# Editing a minibinder against ribosomal protein uS5

The binder covered a surface of small ribosomal subunit protein uS5 made of an exposed strand, neighboring helices and nearby loops. The target came from Vesicomyosocius okutanii subsp. Calyptogena okutanii, and the binder was a 63-residue minibinder. All structures and binding effects described here were computed, not measured.

Target sequence: MAGYKENNNIDNNYIEKLVNIRRVVKVVKGGRIFGFSALVVVGDGNGKVGYGTGKAREVPVAIQKAMDKARKAMKNVPLVNGTLHYSIISNVGAAKVYMQPASEGTGVIAGGPMRSVLEAVGVHNILAKCNGTRNPISVVRATVEGLTSMLSPQLVATKRGMTVDQITGEE

Starting binder: DFFYNINYSKEERRIILGRLIEIAQFINYKMENGIPISEETEELYFEIIEMIQYFLKQERKDQ

Co-folded model of the target and the binder:
Amino acid sequence: MAGYKENNNIDNNYIEKLVNIRRVVKVVKGGRIFGFSALVVVGDGNGKVGYGTGKAREVPVAIQKAMDKARKAMKNVPLVNGTLHYSIISNVGAAKVYMQPASEGTGVIAGGPMRSVLEAVGVHNILAKCNGTRNPISVVRATVEGLTSMLSPQLVATKRGMTVDQITGEE
Amino acid sequence: DFFYNINYSKEERRIILGRLIEIAQFINYKMENGIPISEETEELYFEIIEMIQYFLKQERKDQ
Repeated sequence: MAGYKENNNIDNNYIEKLVNIRRVVKVVKGGRIFGFSALVVVGDGNGKVGYGTGKAREVPVAIQKAMDKARKAMKNVPLVNGTLHYSIISNVGAAKVYMQPASEGTGVIAGGPMRSVLEAVGVHNILAKCNGTRNPISVVRATVEGLTSMLSPQLVATKRGMTVDQITGEE
Repeated sequence: DFFYNINYSKEERRIILGRLIEIAQFINYKMENGIPISEETEELYFEIIEMIQYFLKQERKDQ
């Protein structure tokens, strides 16, 4: 049954976002060899996201290698209703990432590398900003680290041996 | 955008893809060598990256 819901990503299993493509040089005997390095973010649109890099002489091959690595590196992110449970600050290297939950209809408001991560993981509404570095891998790393470190009411309840209602009701 | 509504031949996609990769490398060169780029140029970079991925996906569909 074709539902009213948008299911396009489910049919592909993964959301794959190219973040960066760089020419790289390898010094070998007799000269230089040129190739490419790709940075890719992969997610399931439902709380899992990973990233990876790949190198090859041709762009499509570098991207495929990066996608394979990203799939193997996927981690869980506890989302609620297409957004975060609370605001996050994450500092990794020179990247300083701030992410704030947002209401339905806001959309994903983020710079390029952050947007790729957020869309791949299944965030639909968020305000996000990165300060410090423009280095895409540092931005992606900080974003993923911030997301994966987030605590949900379910995780807190499990750690304390309590129900979710006890945590959210502040009883 | 409306740029994605144009049906390109296989040869046209190859040429466009090559040009997009070249522009991305020009911007990469500036970033790697500490040459300042504007916010507008940074946004263009990410738009070019999205276009590269779009054309590579179209190439896969033609296999």

At the start, the binder's first helix met target I21 to R23, F36 and V59. Its second helix ran along target E16 to N20 and reached G112, P113 and R134. Every edit below was made in the binder, on the best design so far.

## Q25S, I35L and I49T

For the binder carrying Q25S, I35L and I49T, predicted association was strongly disfavored relative to the starting design. Binder Q25 had hydrogen-bonded to the backbone of target I21 and R23, I49 had rested on target L18, V19 and N20, and I35 had no lasting contact. The mutant had no reliable pose, perhaps because serine lacked the reach and threonine the hydrophobic bulk.

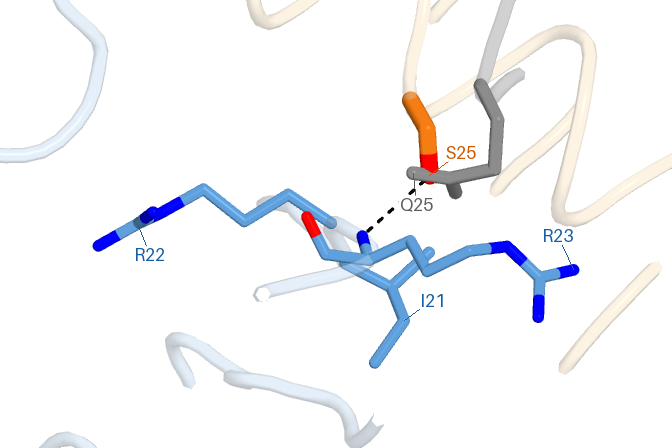
Q25S near target I21, R22 and R23, with the old side chain gray, the new one orange and target residues blue. Here and below, any dashes link polar atoms that lie close in one sampled model; the discussion ignores those that don't recur across predictions.

## E42F and F46V

The next edits were E42F and F46V, and the predicted outcome was a steep decline. In the second helix, E42 had lain against target R134, and F46 over target G112 and P113. The mutant could not be placed with confidence. Losing an acid beside an arginine, or a broad ring over a glycine, could each have been responsible.

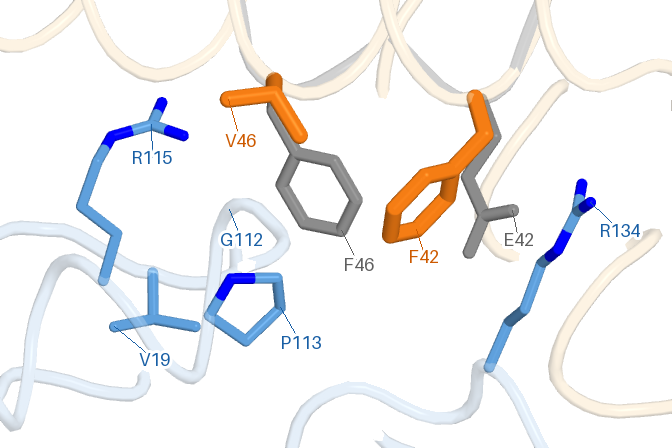
E42F and F46V with target V19, G112, P113, R115 and R134.

## E32I and L56I

The affinity of the E32I, L56I mutant was estimated to be lower than that of the starting design. I56 sat more closely on target P60 and I63 than leucine had. However, I32 gave up a salt bridge to target R22, and binder N28 lost its hydrogen bond to the target backbone. These polar losses probably outweighed the added packing.

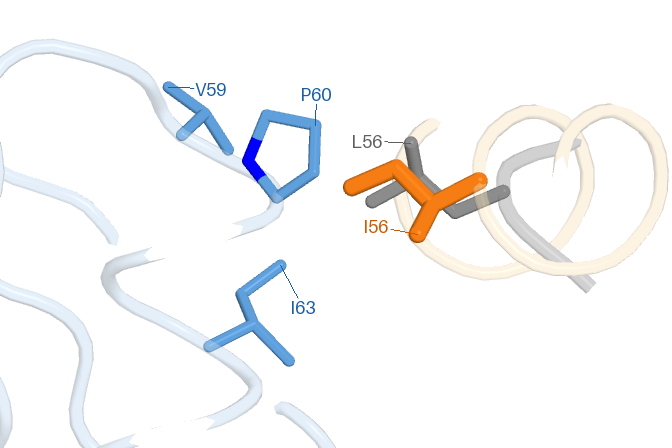
L56I beside target V59, P60 and I63.

## E42D, Y45H and K57R

E42D, Y45H and K57R greatly strengthened predicted binding, and all were carried forward. Along the second helix, D42 formed a salt bridge with target R134, H45 kept tyrosine's hydrogen bond to target N20 while adding packing, and R57 bonded to the backbone of target E16. Binder M31, E39 and F46 also gained contacts, with target P136, K129 and R115 respectively. Better polar pairing may have seated the whole helix, but no single edit could be credited.

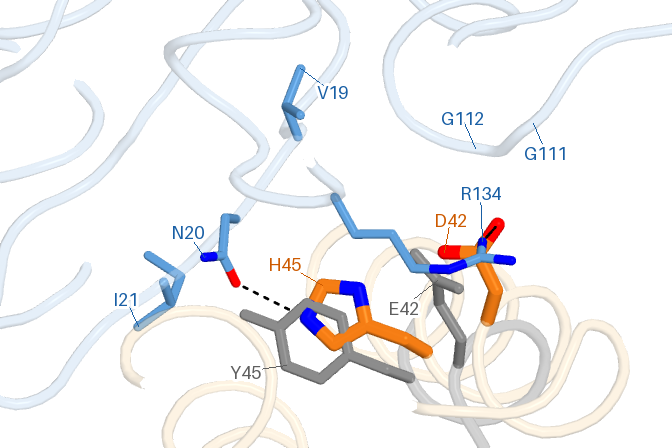
Y45H and E42D with target V19, N20, I21, G111, G112 and R134.

## F46I and Q53P

With F46I and Q53P, modelled association was heavily disfavored relative to the best design so far. Binder F46 had covered target G112 and R115, and Q53 had hydrogen-bonded to the backbone of target E16 and L18. No dependable pose emerged. Proline lacks a backbone amide hydrogen and may have broken the helix, though the ring at 46 was lost too.

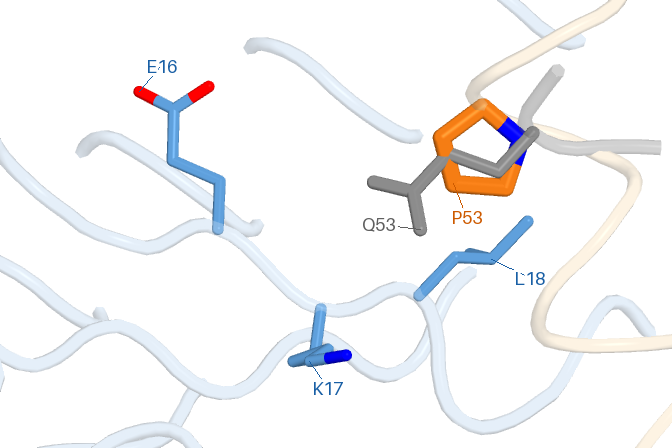
Q53P laid onto the earlier design's pose, near target E16, K17 and L18.

## N28G and I49L

The edits N28G and I49L brought a predicted improvement and were kept. L49 extended its packing from target L18, V19 and N20 to I21, while the binder's own I21 settled against target F36 and V59. G28 surrendered asparagine's hydrogen bonds, and binder Q25 and H45 lost theirs. A closer nonpolar fit apparently compensated.

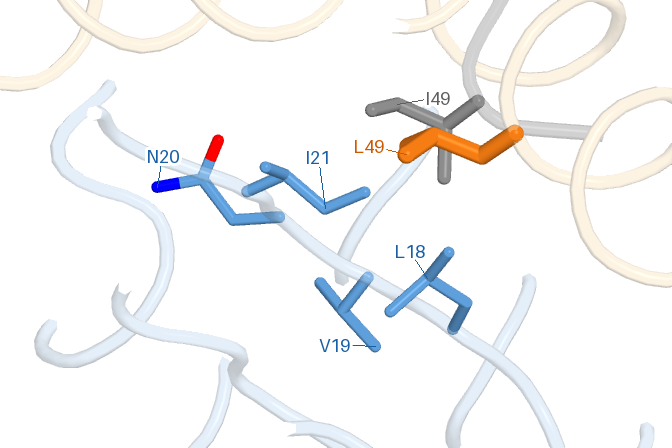
I49L against target L18, V19, N20 and I21.

## E32L and L49E

Affinity with E32L and L49E was estimated to be far below that of the best design so far. Binder E32 had bonded to target N20 and R22, and L49 had covered the largely nonpolar stretch from target L18 to I21. No trustworthy pose remained. The edits removed a charge from a polar site and put one into a greasy site, both plausible costs.

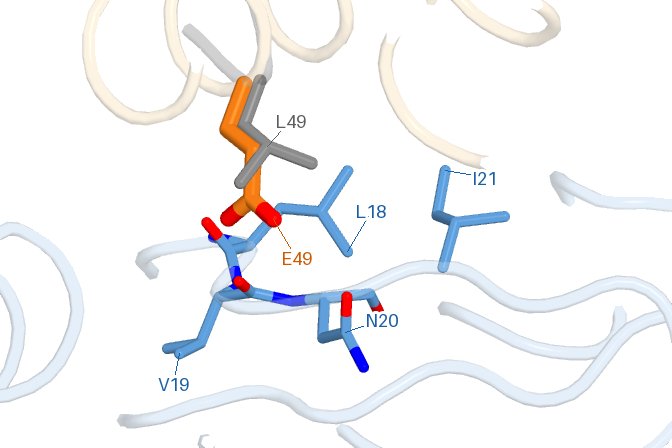
L49E laid onto the earlier design's pose, near target L18, V19, N20 and I21.

## M31Y and Q63F

M31Y and Q63F sharply weakened predicted binding. Binder M31 had nestled among target P113, R134 and P136, with a backbone hydrogen bond to N135. Y31 retained only the packing on R134 and P136, and binder Q25 slipped off target R23. Binder position 63 made no persistent contact in either form, so a poor fit of the rigid tyrosine was the likelier cause.

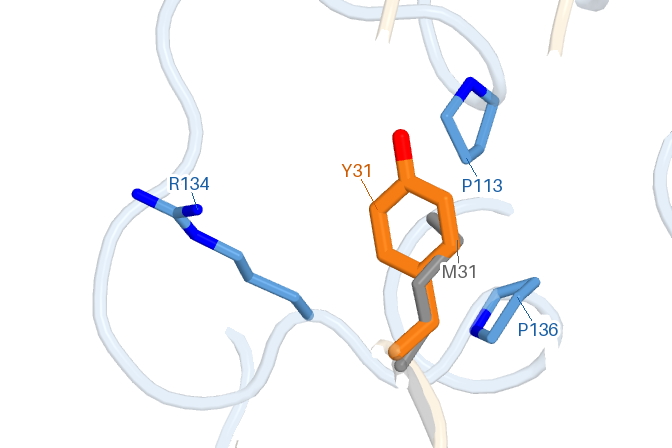
M31Y with target P113, R134 and P136.

## Q25N, E50Q and R60L

For the binder carrying Q25N, E50Q and R60L, computed association was strongly disfavored. Binder Q25 had lain on target I21 to R23, E50 had paired with target K17, and R60 had been free. The mutant took a different pose, with N25 at target Y86, Q50 at I89, and L60 on L151, V156 and K159. These new contacts evidently did not make up for the original ones.

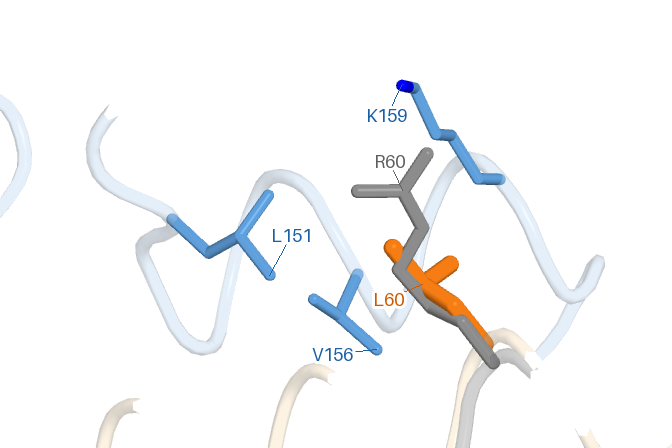
R60L with target L151, V156 and K159, the old binder laid onto the new pose.

## Q25D and Q53L

Next came Q25D and Q53L, which gave a predicted improvement and were carried forward. Where Q25 had only packed, D25 made salt bridges with target R22 and R23, along with hydrogen bonds involving the backbone. L53 lost glutamine's bonds to the strand but stayed on target K17 and L18 and reached I63. Binder R57 gained a salt bridge to target E16. An acid beside arginines and a leucine beside nonpolar residues both made chemical sense, although their effects were not separated.

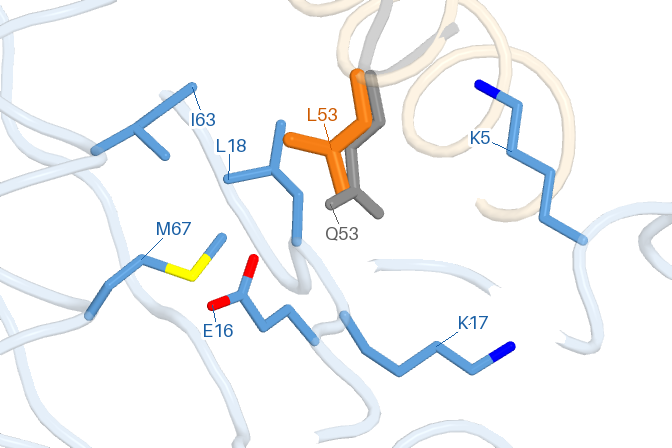
Q53L with target K5, E16, K17, L18, I63 and M67.

## E43D and E47R

The estimated affinity of the E43D, E47R mutant was close to that of the best design so far, and it was not adopted. Neither original side chain, both in the second helix, had held a steady contact. D43 stayed free, while R47 approached the like charge of target R115 without evident penalty.

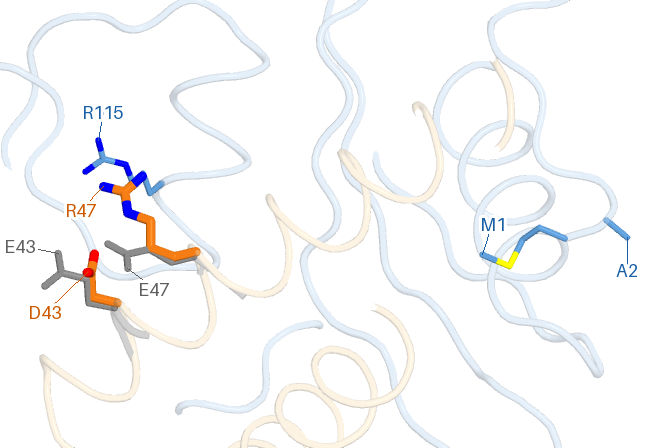
E47R and E43D with target M1, A2 and R115.

## M31I and F46M

M31I and F46M weakened predicted binding. I31, like tyrosine before it, lost target P113 and the backbone bond to N135. M46 kept target G112 but not R115. Binder D42 also lost a hydrogen bond to G112, and E50 its salt bridge to target K17. Both replacements seemed to fill their sites less completely.

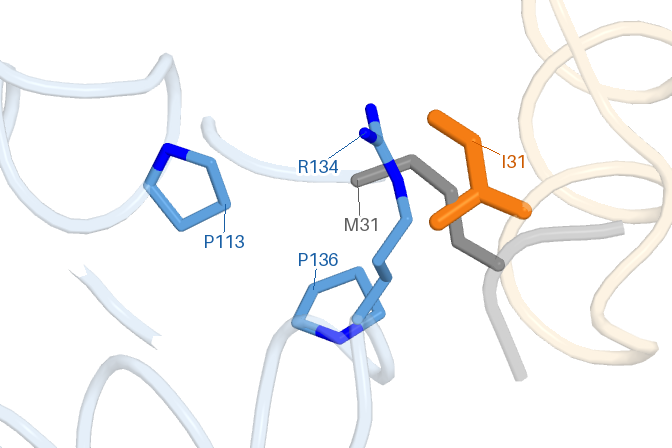
M31I with target P113, R134 and P136.

## Y4L and L56F

With Y4L and L56F, predicted association was on par with the best design so far, which was retained. Binder position 4 remained off the interface. F56 spread from target P60 onto I63 and M67, but binder L53 lost target L18 and I63. The larger ring may simply have traded contacts with its neighbor.

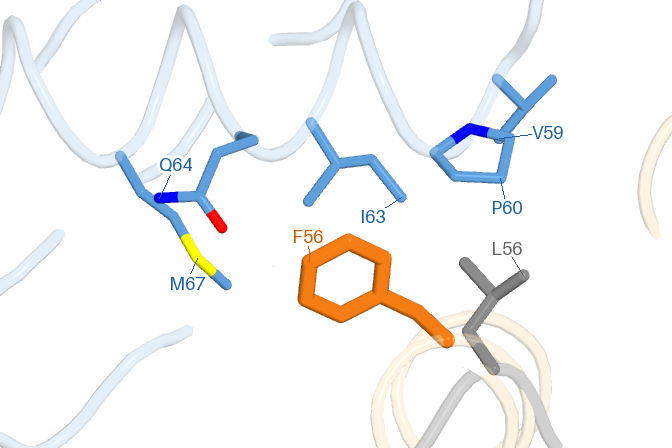
L56F with target V59, P60, I63, Q64 and M67.

## Y29R, E32P and L49F

After the edits Y29R, E32P and L49F, the predicted outcome was a large decline. Binder Y29 had rested on target R22, whereas R29 sat near the positive charge of R23. P32 lost the bonds to target N20 and R22 and may have distorted the first helix. F49 still covered the strand, but the pose shifted and binder D25 lost its salt bridge to R22. The damage appeared to center on the arginine pair.

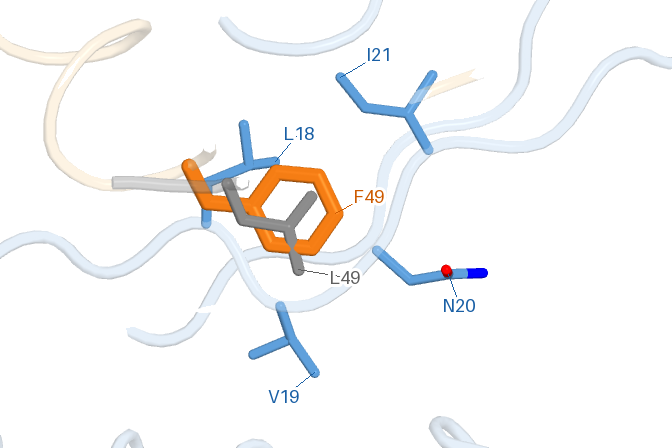
L49F against target L18, V19, N20 and I21.

## E50D and Y54E

The E50D, Y54E mutant had an estimated affinity near that of the best design so far and was set aside. The shorter D50 no longer reached target K17, position 54 stayed free, and binder L53 moved from target L18 and I63 toward E16. The K17 salt bridge therefore seemed dispensable.

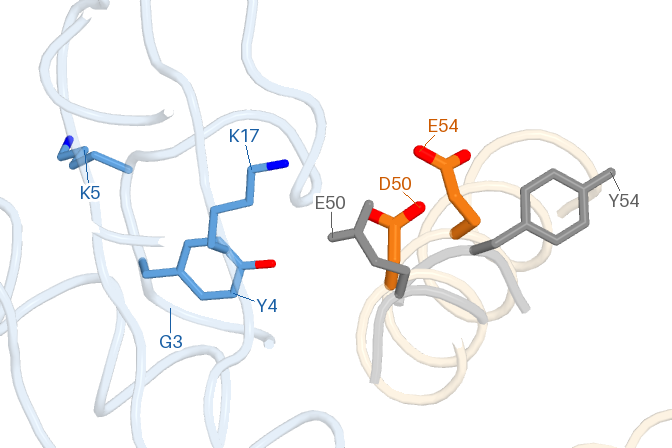
E50D and Y54E with target G3, Y4, K5 and K17.

## D1S and R57H

D1S and R57H left predicted binding essentially unchanged and were not kept. Binder position 1 had no steady contact before or after. H57 exchanged the salt bridge with target E16 for packing on target Y4, suggesting that this end of the helix tolerated different partners.

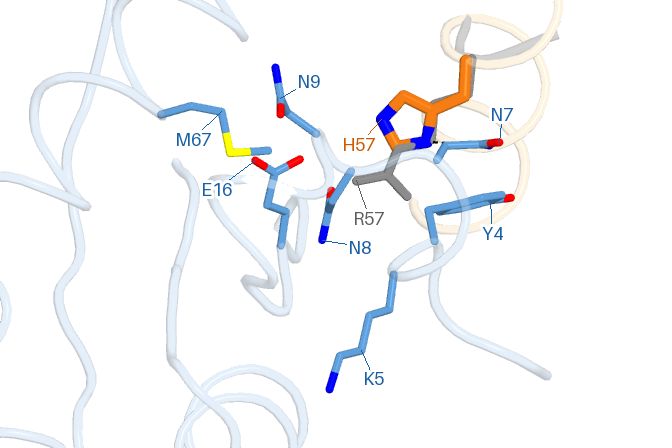
R57H with target Y4, K5, N7, N8, N9, E16 and M67.

## M31D and R60T

For the binder carrying M31D and R60T, modelled association was greatly disfavored. D31 lost all of methionine's contacts, probably because a short, charged side chain suited the proline-lined site poorly. T60 bonded to the backbone of target Y4, whereas R60 had only grazed target Q64. The pose shifted, binder Y29 moved from target R22 to the R134 loop, and binder D25 and E32 lost bonds to target R22 and N20, respectively.

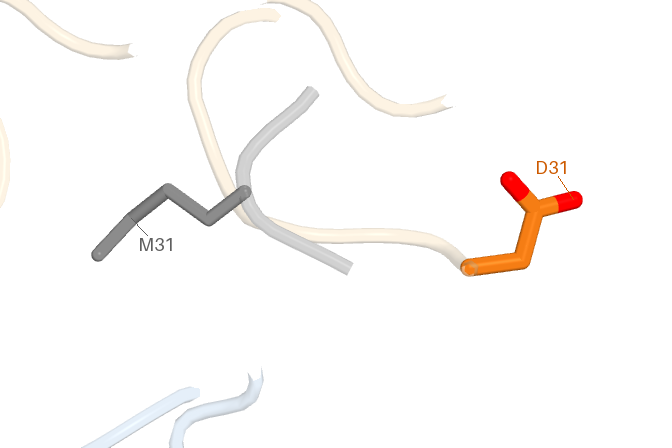
M31D, with the old binder laid onto the new pose and no target residue close enough to draw.

## What this target wants from a binder

The best design overall carried Q25D, N28G, E42D, Y45H, I49L, Q53L and K57R. It was predicted to bind far better than the starting design, with a confidently modelled interface.

Final binder: DFFYNINYSKEERRIILGRLIEIADFIGYKMENGIPISEETDELHFEILEMILYFLRQERKDQ

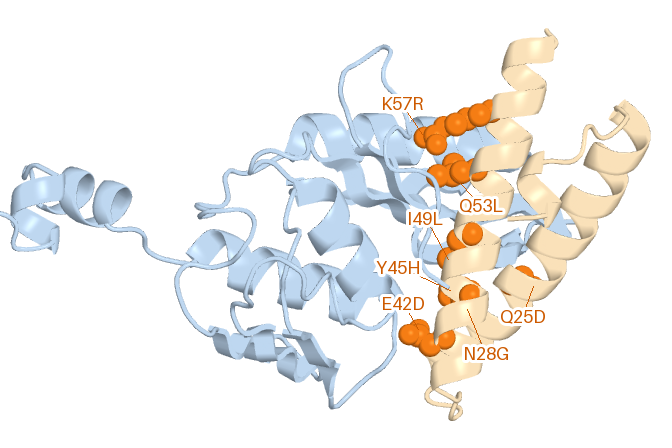
The final complex, with the target pale blue, the binder pale orange and side chains that differ from the start shown as orange spheres.

Most edits came in groups, so preferences at single positions remained inferences. On the first helix, the predictions favored acids at binder 25 and 32 facing target R22 and R23, with Y29 resting on R22 and I21 on target F36 and V59. They also favored flexible, nonpolar M31 among target P113, R134 and P136, since every mutant that replaced it fared worse.

On the second helix, the predictions favored D42 and aromatic F46 near target G112, and leucines at 49 and 53 over the strand around target L18. Binder positions 43, 47, 50, 54, 56 and 57 appeared more tolerant. The features to avoid, judging from the predictions, were prolines within the helices, polar or charged side chains at 31 and 49, loss of the acid at 32 or the ring at 46, and positive charge beside the target's arginine pair.